A nanobody against the competence protein ComFB

The surface this nanobody covers on ComFB, a competence protein from Desulfovibrionaceae, runs along one face of a helix, through a proline-rich loop and onto the start of the next helix. It mixes charged and polar side chains with a few hydrophobic ones.

Target sequence: MSDKQHRYRIGTADFSAIRNRNETRVLRMMEKVMSEPPGYQPDELSLHDIYALALNALPPRYTQTGTIVLRDPVKDEEILAAVRNAFAVVVQNPKY

Starting nanobody: EVQLVESGGGLVQPGGSLRLSCAASGFKFSFYFMSWVRQAPGKGLEWVSYISALGYVTNYADSVKGRFTISRDNSKNTLYLQMNSLRAEDTASYYCARGPPRLLRYSVWGQGTLVTVSS

Here is the predicted structure of the unmutated complex.
């Protein structure tokens, strides 16, 4: 068992599969925003910042395949708004 | 150094299929939108298709919709173009390009691979 696997386990219980359901939705929406004219291409640090800011602005939806869904999914409009705001914030406050 | 190397071109009959590949090196492939662009003999550049960094967004020129499929394998740093139902007007040199989905913004290009569609 690798050292990295140890960080996400209690005995045989492995938590690495528990994901915030919004993660792929944010990524998908980021790519849609990037594809809009004029075509913004952030650098790696900016992409990480945009992703984290957008996720932190949304109510979380942690789940695992086959587990109970405790709350309704966040609406696409809310995902888009969080992503657009994260882009605006990162562009206005470049770290370089 | 940044490199894009296309392959898979050749001679094919109308109605046939080809799969083009583009091997990328020297940059973090998974961070970039990628595009296919073609140039028919004696003609200008025509955008064919693009795919977003993670593949969630794809788009195609009307002339190839339904016949061509763009894809990528970020674990292999490789871009693909599956071309089906090929027509004579698809004859061109095909280039992969790194960059955003808009034409005229591509700063990195491959050398091209020639596709000839004829009887």
């Amino acid at each position: 068992m690798s050292d990295k696997q140890h960080r996400y386990r209690i005995g045989t219980a492995d938590f690495s599969a528990i994901r915030n359901r919004n993660e792929t939705r944010v990524l998908r929406m980021m790519e849609k925003v990037m594809s809009e004219p004029p075509g913004y291409q952030p650098d790696e640090l900016s992409l990480h910042d945009i992703y984290a800011l957008a996720l932190n602005a949304l109510p979380p939806r942690y789940t695992q395949t086959g587990t109970i869904v405790l709350r309704d999914p966040v609406k696409d409009e809310e995902i888009l708004a969080a992503v657009r705001n994260a882009f605006a914030v990162v562009v206005q406050n470049p770290k370089y | 150094e940044v490199q894009l190397v296309e392959s898979g071109g050749g001679l094919v009959q109308p109605g046939g299929s080809l799969r083009l590949s583009c091997a990328a090196s020297g940059f973090k492939f998974s961070f970039y939108f990628m595009s296919w662009v073609r140039q028919a003999p004696g003609k200008g550049l025509e955008w064919v298709s693009y795919i977003s960094a993670l593949g969630y967004v794809t788009n195609y020129a009307d002339s190839v919709k339904g016949r061509f499929t763009i894809s990528r394998d970020n674990s292999k740093n490789t871009l693909y173009l599956q071309m089906n139902s090929l027509r004579a007007e698809d004859t061109a040199s095909y280039y992969c390009a790194r960059g955003p989905p808009r034409l005229l913004r591509y700063s990195v290009w491959g050398q091209g691979t020639l596709v000839t569609v004829s009887s």

All structures here are computer models, and every effect on binding is predicted from them rather than measured. Residues are numbered sequentially along each chain, not by an antibody scheme.

At the start, the binder's CDR2 gathers around target Glu31, which hydrogen-bonds to Ser52 and to the loop's backbone. In CDR1, Lys28 forms a salt bridge with target Glu44, the backbone of Phe31 bonds to target Gln41, and Phe33 lies against target Met34 and Ser35. Arg102 of CDR3 meets target Pro37. Each variant is made from, and compared with, the best design so far, called the reference.

Leu103→Ser, in CDR3, is predicted to be advantageous. Neither side chain keeps a steady contact with the target, so the contacts do not explain why a small polar residue does better than a hydrophobic one. Ser103 becomes part of the reference.

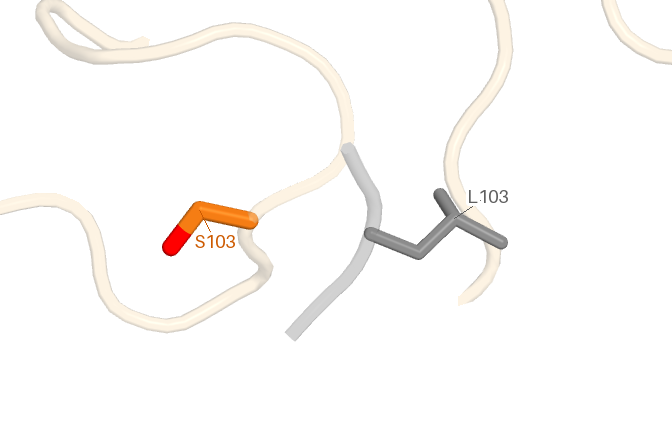
Leu103→Ser, with the old side chain gray and the new one orange; target residues, blue in close-ups, are too distant to appear here. Dashes in these pictures mark polar contacts in a single prediction; the discussion ignores those that don't recur across predictions.

In CDR2, Ala53→Pro is also predicted to be advantageous. Alanine makes a backbone hydrogen bond to target Glu31, whereas proline, which has no amide hydrogen to donate, only grazes that residue. Its ring restricts the backbone and may steady the loop enough to outweigh the lost bond. Pro53 is kept.

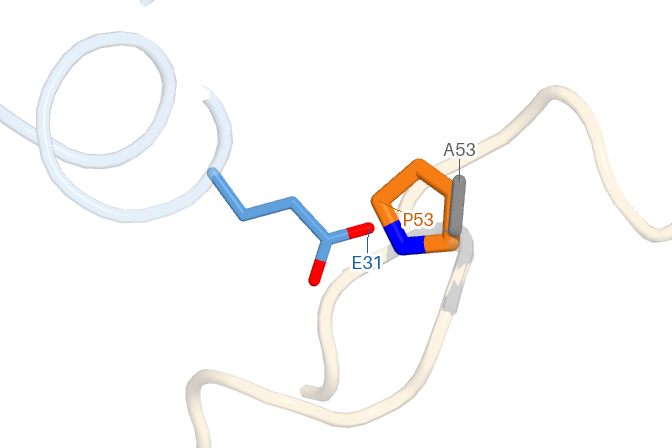
Ala53→Pro beside target Glu31.

Phe31→Val, in CDR1, is predicted to be advantageous. In the reference, phenylalanine spreads over target Gln41, Asp43, Glu44 and Leu47. Valine retains just the Glu44 contact and the backbone bond to Gln41, but its neighbours engage: binder Lys28 regains contact with target Glu44, Tyr32 settles against target Gln41, and the Phe33 backbone bonds to that same glutamine. A smaller side chain may let the whole loop sit better. Val31 joins Ser103 and Pro53 in the reference.

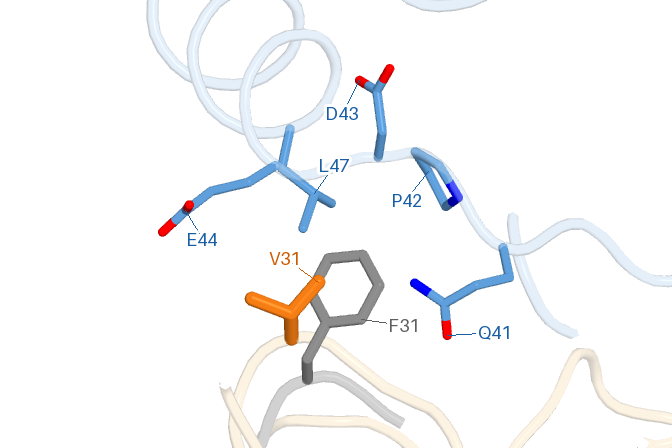
Phe31→Val with target Gln41, Pro42, Asp43, Glu44 and Leu47.

Tyr56→Lys, in CDR2, is predicted to be severely damaging. Tyrosine lies across target Leu27, Arg28 and Glu31, and its backbone bonds to Glu31. The lysine variant cannot be placed reliably on the target, so its contacts are unknown. A flexible, positive chain is plausibly a poor substitute for a broad ring beside a leucine and an arginine. Tyr56 stays.

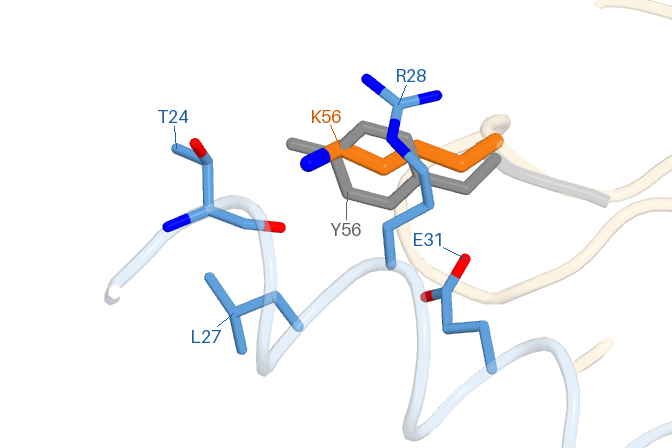
Tyr56→Lys, laid onto the reference pose, with target Thr24, Leu27, Arg28 and Glu31.

Next door, Val57→Tyr is predicted to be damaging. Valine touches target Glu31 and Lys32, and tyrosine extends that reach to Arg28 and Ser35. The contacts give no clear reason for the setback, but they show that covering more surface need not improve a design. The reference keeps valine.

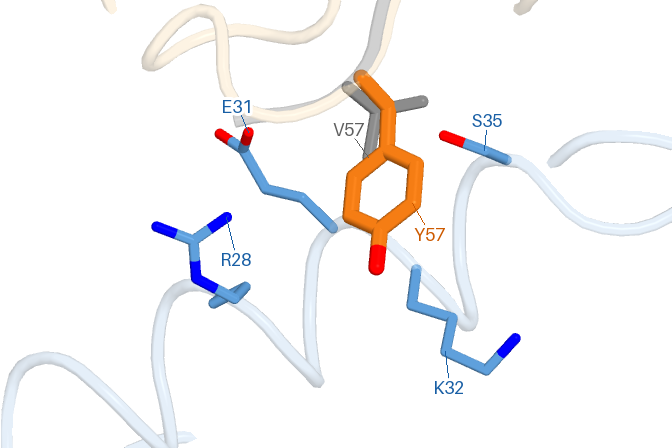
Val57→Tyr against target Arg28, Glu31, Lys32 and Ser35.

The CDR3 change Pro100→Gln is predicted to be damaging. Proline rests on target Gln41, while glutamine instead hydrogen-bonds to the backbone of target Met34. Binder Phe33 loses its backbone bond to target Gln41, and binder Pro101 leaves target Gly39. The new bond apparently does not repay the disturbance around it, and proline remains.

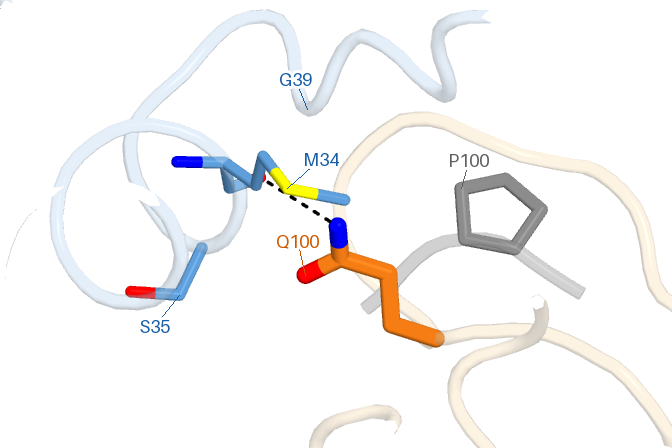
Pro100→Gln, with the earlier binder laid onto the new pose, near target Met34, Ser35 and Gly39.

Back in CDR1, Val31→Thr is predicted to be strongly damaging. The backbone bond to target Gln41 survives, but the contact with target Glu44 goes. Elsewhere, binder Arg102 leaves target Pro38 and binder Tyr50 meets target Ser35. Threonine has nearly valine's shape, with a hydroxyl in place of a methyl, which suggests that nonpolar character matters here as well as size. Val31 is retained.

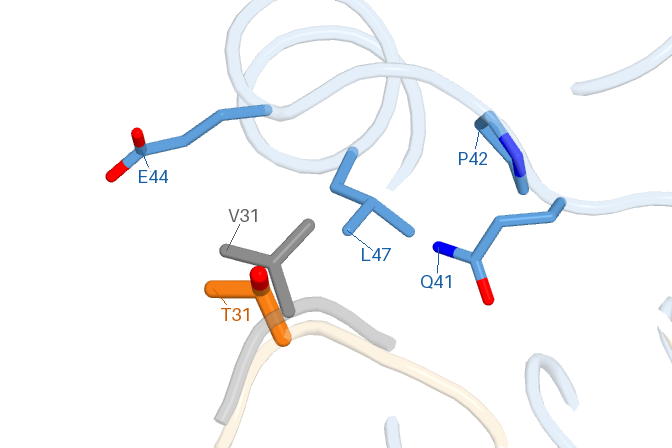
Val31→Thr with target Gln41, Pro42, Glu44 and Leu47.

Tyr50→Lys, in CDR2, is predicted to be severely damaging. Either residue only brushes target Ser35, and the differences lie farther away. Binder Tyr32, Phe33 and Pro100 all lose their hold on target Gln41, although Arg102 picks up target Gly39. The tyrosine may support the neighbouring binder loops, and it stays in place.

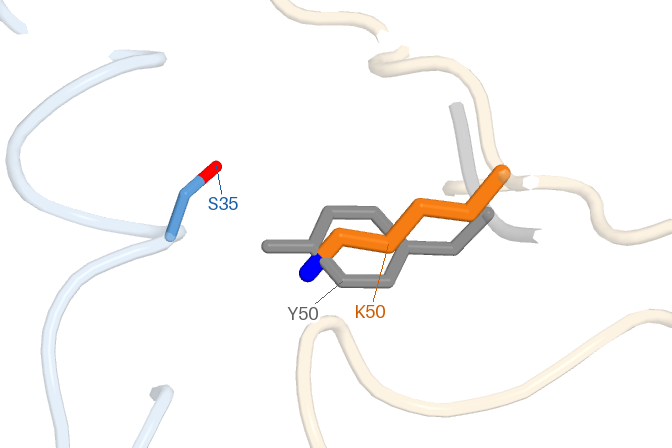
Tyr50→Lys near target Ser35.

The variant Tyr56→Asn is predicted to be strongly damaging. As with lysine, no dependable bound arrangement emerges. A short, polar amide probably cannot replace the ring's cover of target Leu27, Arg28 and Glu31. Since asparagine is neutral, added charge alone cannot explain both results. The reference is unchanged.

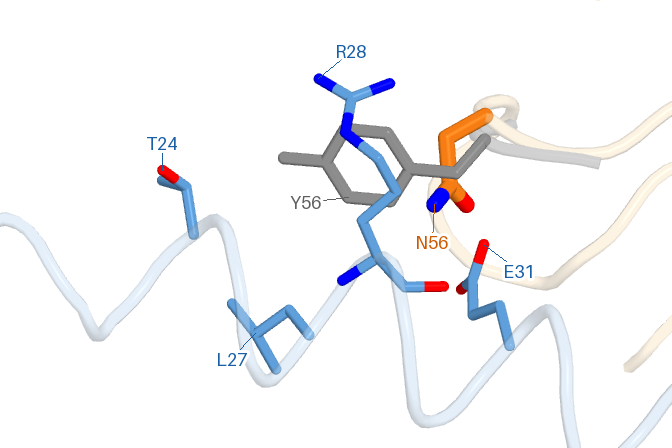
Tyr56→Asn, superimposed on the reference pose, with target Thr24, Leu27, Arg28 and Glu31.

Gly55→Tyr, also in CDR2, is predicted to be highly damaging. Glycine makes only glancing contact with target Glu31, and the variant's position on the target is too uncertain to read contacts from. One possibility is that a bulky, rigid ring is hard to accommodate in this turn. Glycine is kept.

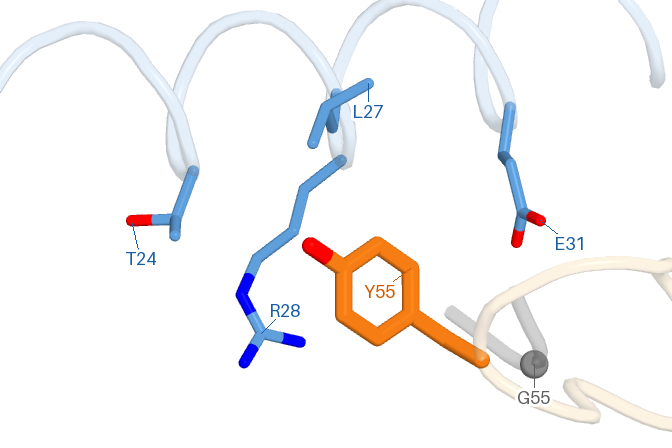
Gly55→Tyr with target Thr24, Leu27, Arg28 and Glu31.

Tyr56→Gln is predicted to be damaging, though less so than lysine or asparagine at this position. Glutamine preserves the backbone bond to target Glu31 but gives up the packing against Leu27, Arg28 and Glu31. Together these variants suggest that the aromatic surface contributes something the backbone bond cannot supply alone. Tyrosine again stays.

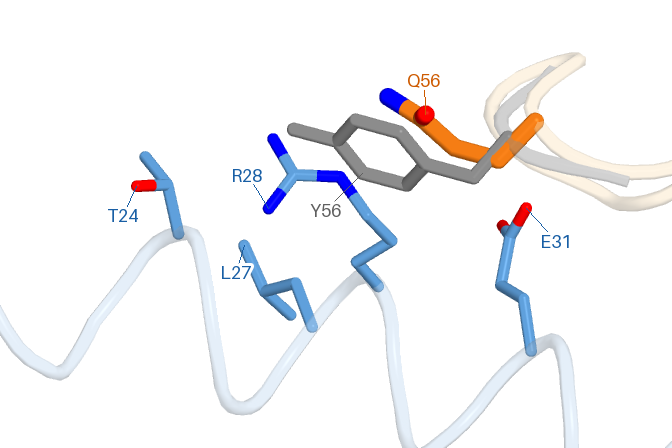
Tyr56→Gln facing target Thr24, Leu27, Arg28 and Glu31.

In CDR1, Phe33→Asn is predicted to be severely damaging. Phenylalanine lies against target Met34. Asparagine loses that contact, keeps the backbone bond to target Gln41, and adds hydrogen bonds to Gln41 and the backbone of target Tyr40. Binder Tyr50 and Pro53 gain contacts with the target helix, while CDR3 shifts: Pro100 moves from target Gln41 to Gly39, Pro101 leaves Gly39, and Arg102 leaves target Pro37. Polar groups must shed water to bond, so the new bonds may be a poor exchange for a ring against methionine. Phe33 remains.

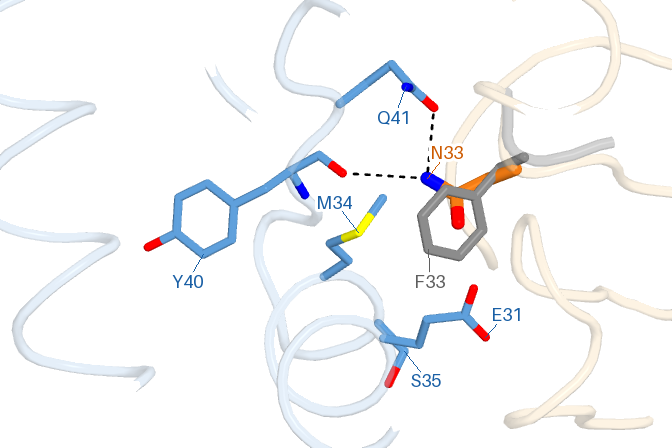
Phe33→Asn among target Glu31, Met34, Ser35, Tyr40 and Gln41.

Arg102→Asn, in CDR3, is predicted to be damaging. Arginine hydrogen-bonds to the backbone of target Ser35 and stretches along target Pro37 and Pro38. Asparagine scarcely reaches Ser35 and seems too short to do either job, so arginine is retained.

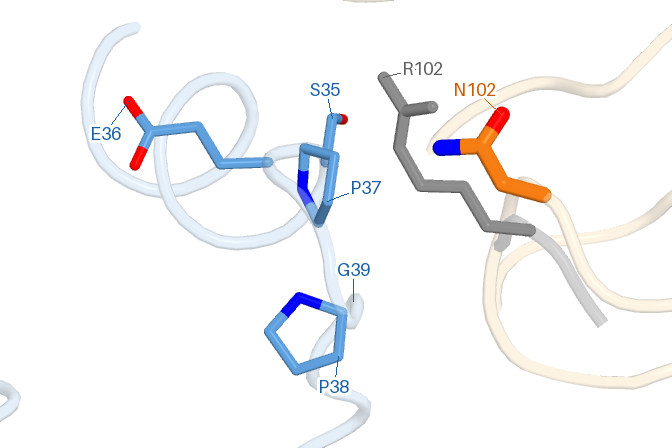
Arg102→Asn beside target Ser35, Glu36, Pro37, Pro38 and Gly39.

Val31→Asn is predicted to be strongly damaging. Like threonine, asparagine keeps the backbone bond to target Gln41 and loses the contact with target Glu44. Binder Pro100 also parts from target Gln41, and Arg102 from target Pro38. Valine, which stays, thus does better than both polar residues and the larger phenylalanine, pointing to a preference for a compact nonpolar side chain.

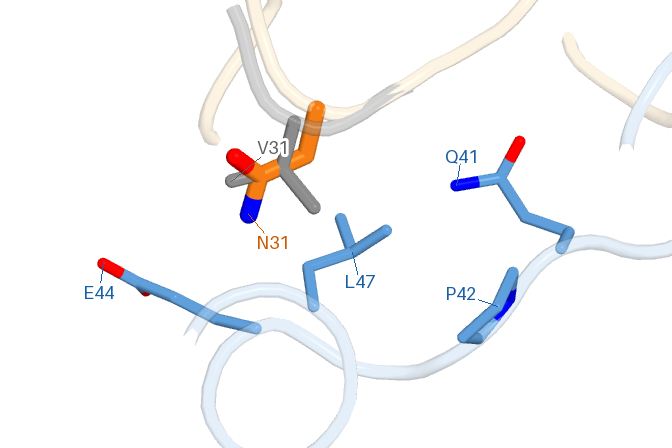
Val31→Asn with target Gln41, Pro42, Glu44 and Leu47.

Gly55→Lys is predicted to be tolerated, with essentially no change. Lysine, like glycine, only skims target Glu31, and no salt bridge appears. Binder Tyr50 and Pro101 gain contact with target Ser35, and Pro100 with target Tyr40, without net benefit. The position evidently accepts a side chain, and flexible lysine may bend aside where tyrosine cannot. The reference keeps glycine.

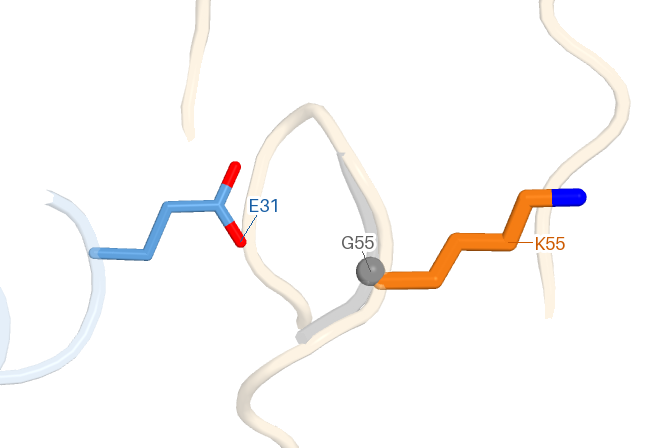
Gly55→Lys near target Glu31.

The CDR1 change Tyr32→Arg is predicted to be highly damaging. Tyrosine leans on target Gln41, whereas arginine finds no lasting partner. Binder Phe33 and Pro100 lose their links to that glutamine too, and Arg102 loses target Pro37, while Tyr50 gains target Ser35. The ring probably helps organize the binder around Gln41, and the change is not kept.

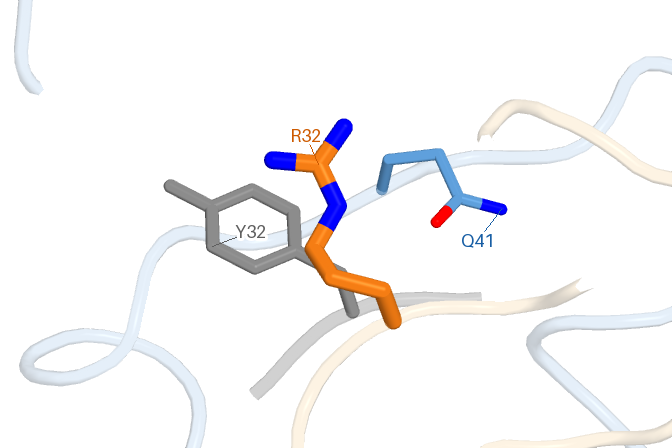
Tyr32→Arg beside target Gln41.

The best design overall is Phe31→Val + Ala53→Pro + Leu103→Ser. It is predicted to be far better than the starting nanobody, with moderate confidence in its modelled interface.

Final nanobody: EVQLVESGGGLVQPGGSLRLSCAASGFKFSVYFMSWVRQAPGKGLEWVSYISPLGYVTNYADSVKGRFTISRDNSKNTLYLQMNSLRAEDTASYYCARGPPRSLRYSVWGQGTLVTVSS

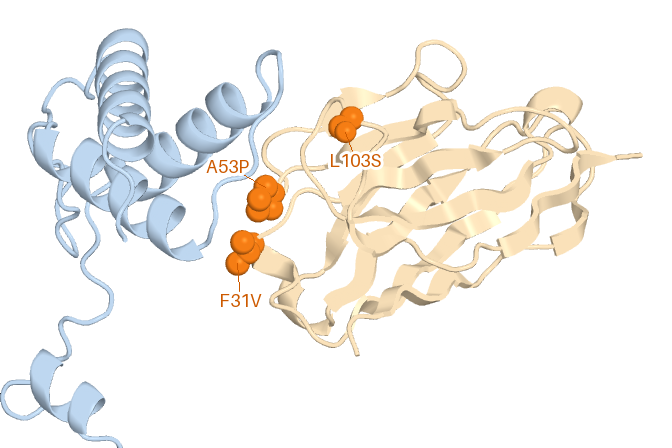
The final complex, with the target pale blue, the binder pale orange, and the changed side chains Val31, Pro53 and Ser103 as orange spheres.

The predictions favor a binder that holds two neighbouring patches. On the target helix, Glu31 takes hydrogen bonds from binder Ser52 and the backbones of Leu54 and Tyr56, while aromatic rings at binder positions 56 and 33 cover target Leu27 and Arg28, and Met34, respectively. On the target loop, Gln41 is held by the backbones of binder Val31 and Phe33 and the rings of Tyr32 and Pro100. At the edges, the binder's long Arg102 follows target Pro37 and Pro38, and Lys28 pairs with target Glu44.

Within the binder, the predictions also favor compact nonpolar residues at 31 and 57, proline at 53, tyrosine at 50 and serine at 103, although the last three have little or no direct contact. They disfavor trading the aromatic rings at 32, 33, 50 and 56 for charged or amide side chains, making 31 polar, shortening 102, or putting a bulky ring at 55 or 57. Added contacts and hydrogen bonds are not expected to help when they cost the packing on target Met34 or the arrangement around target Gln41.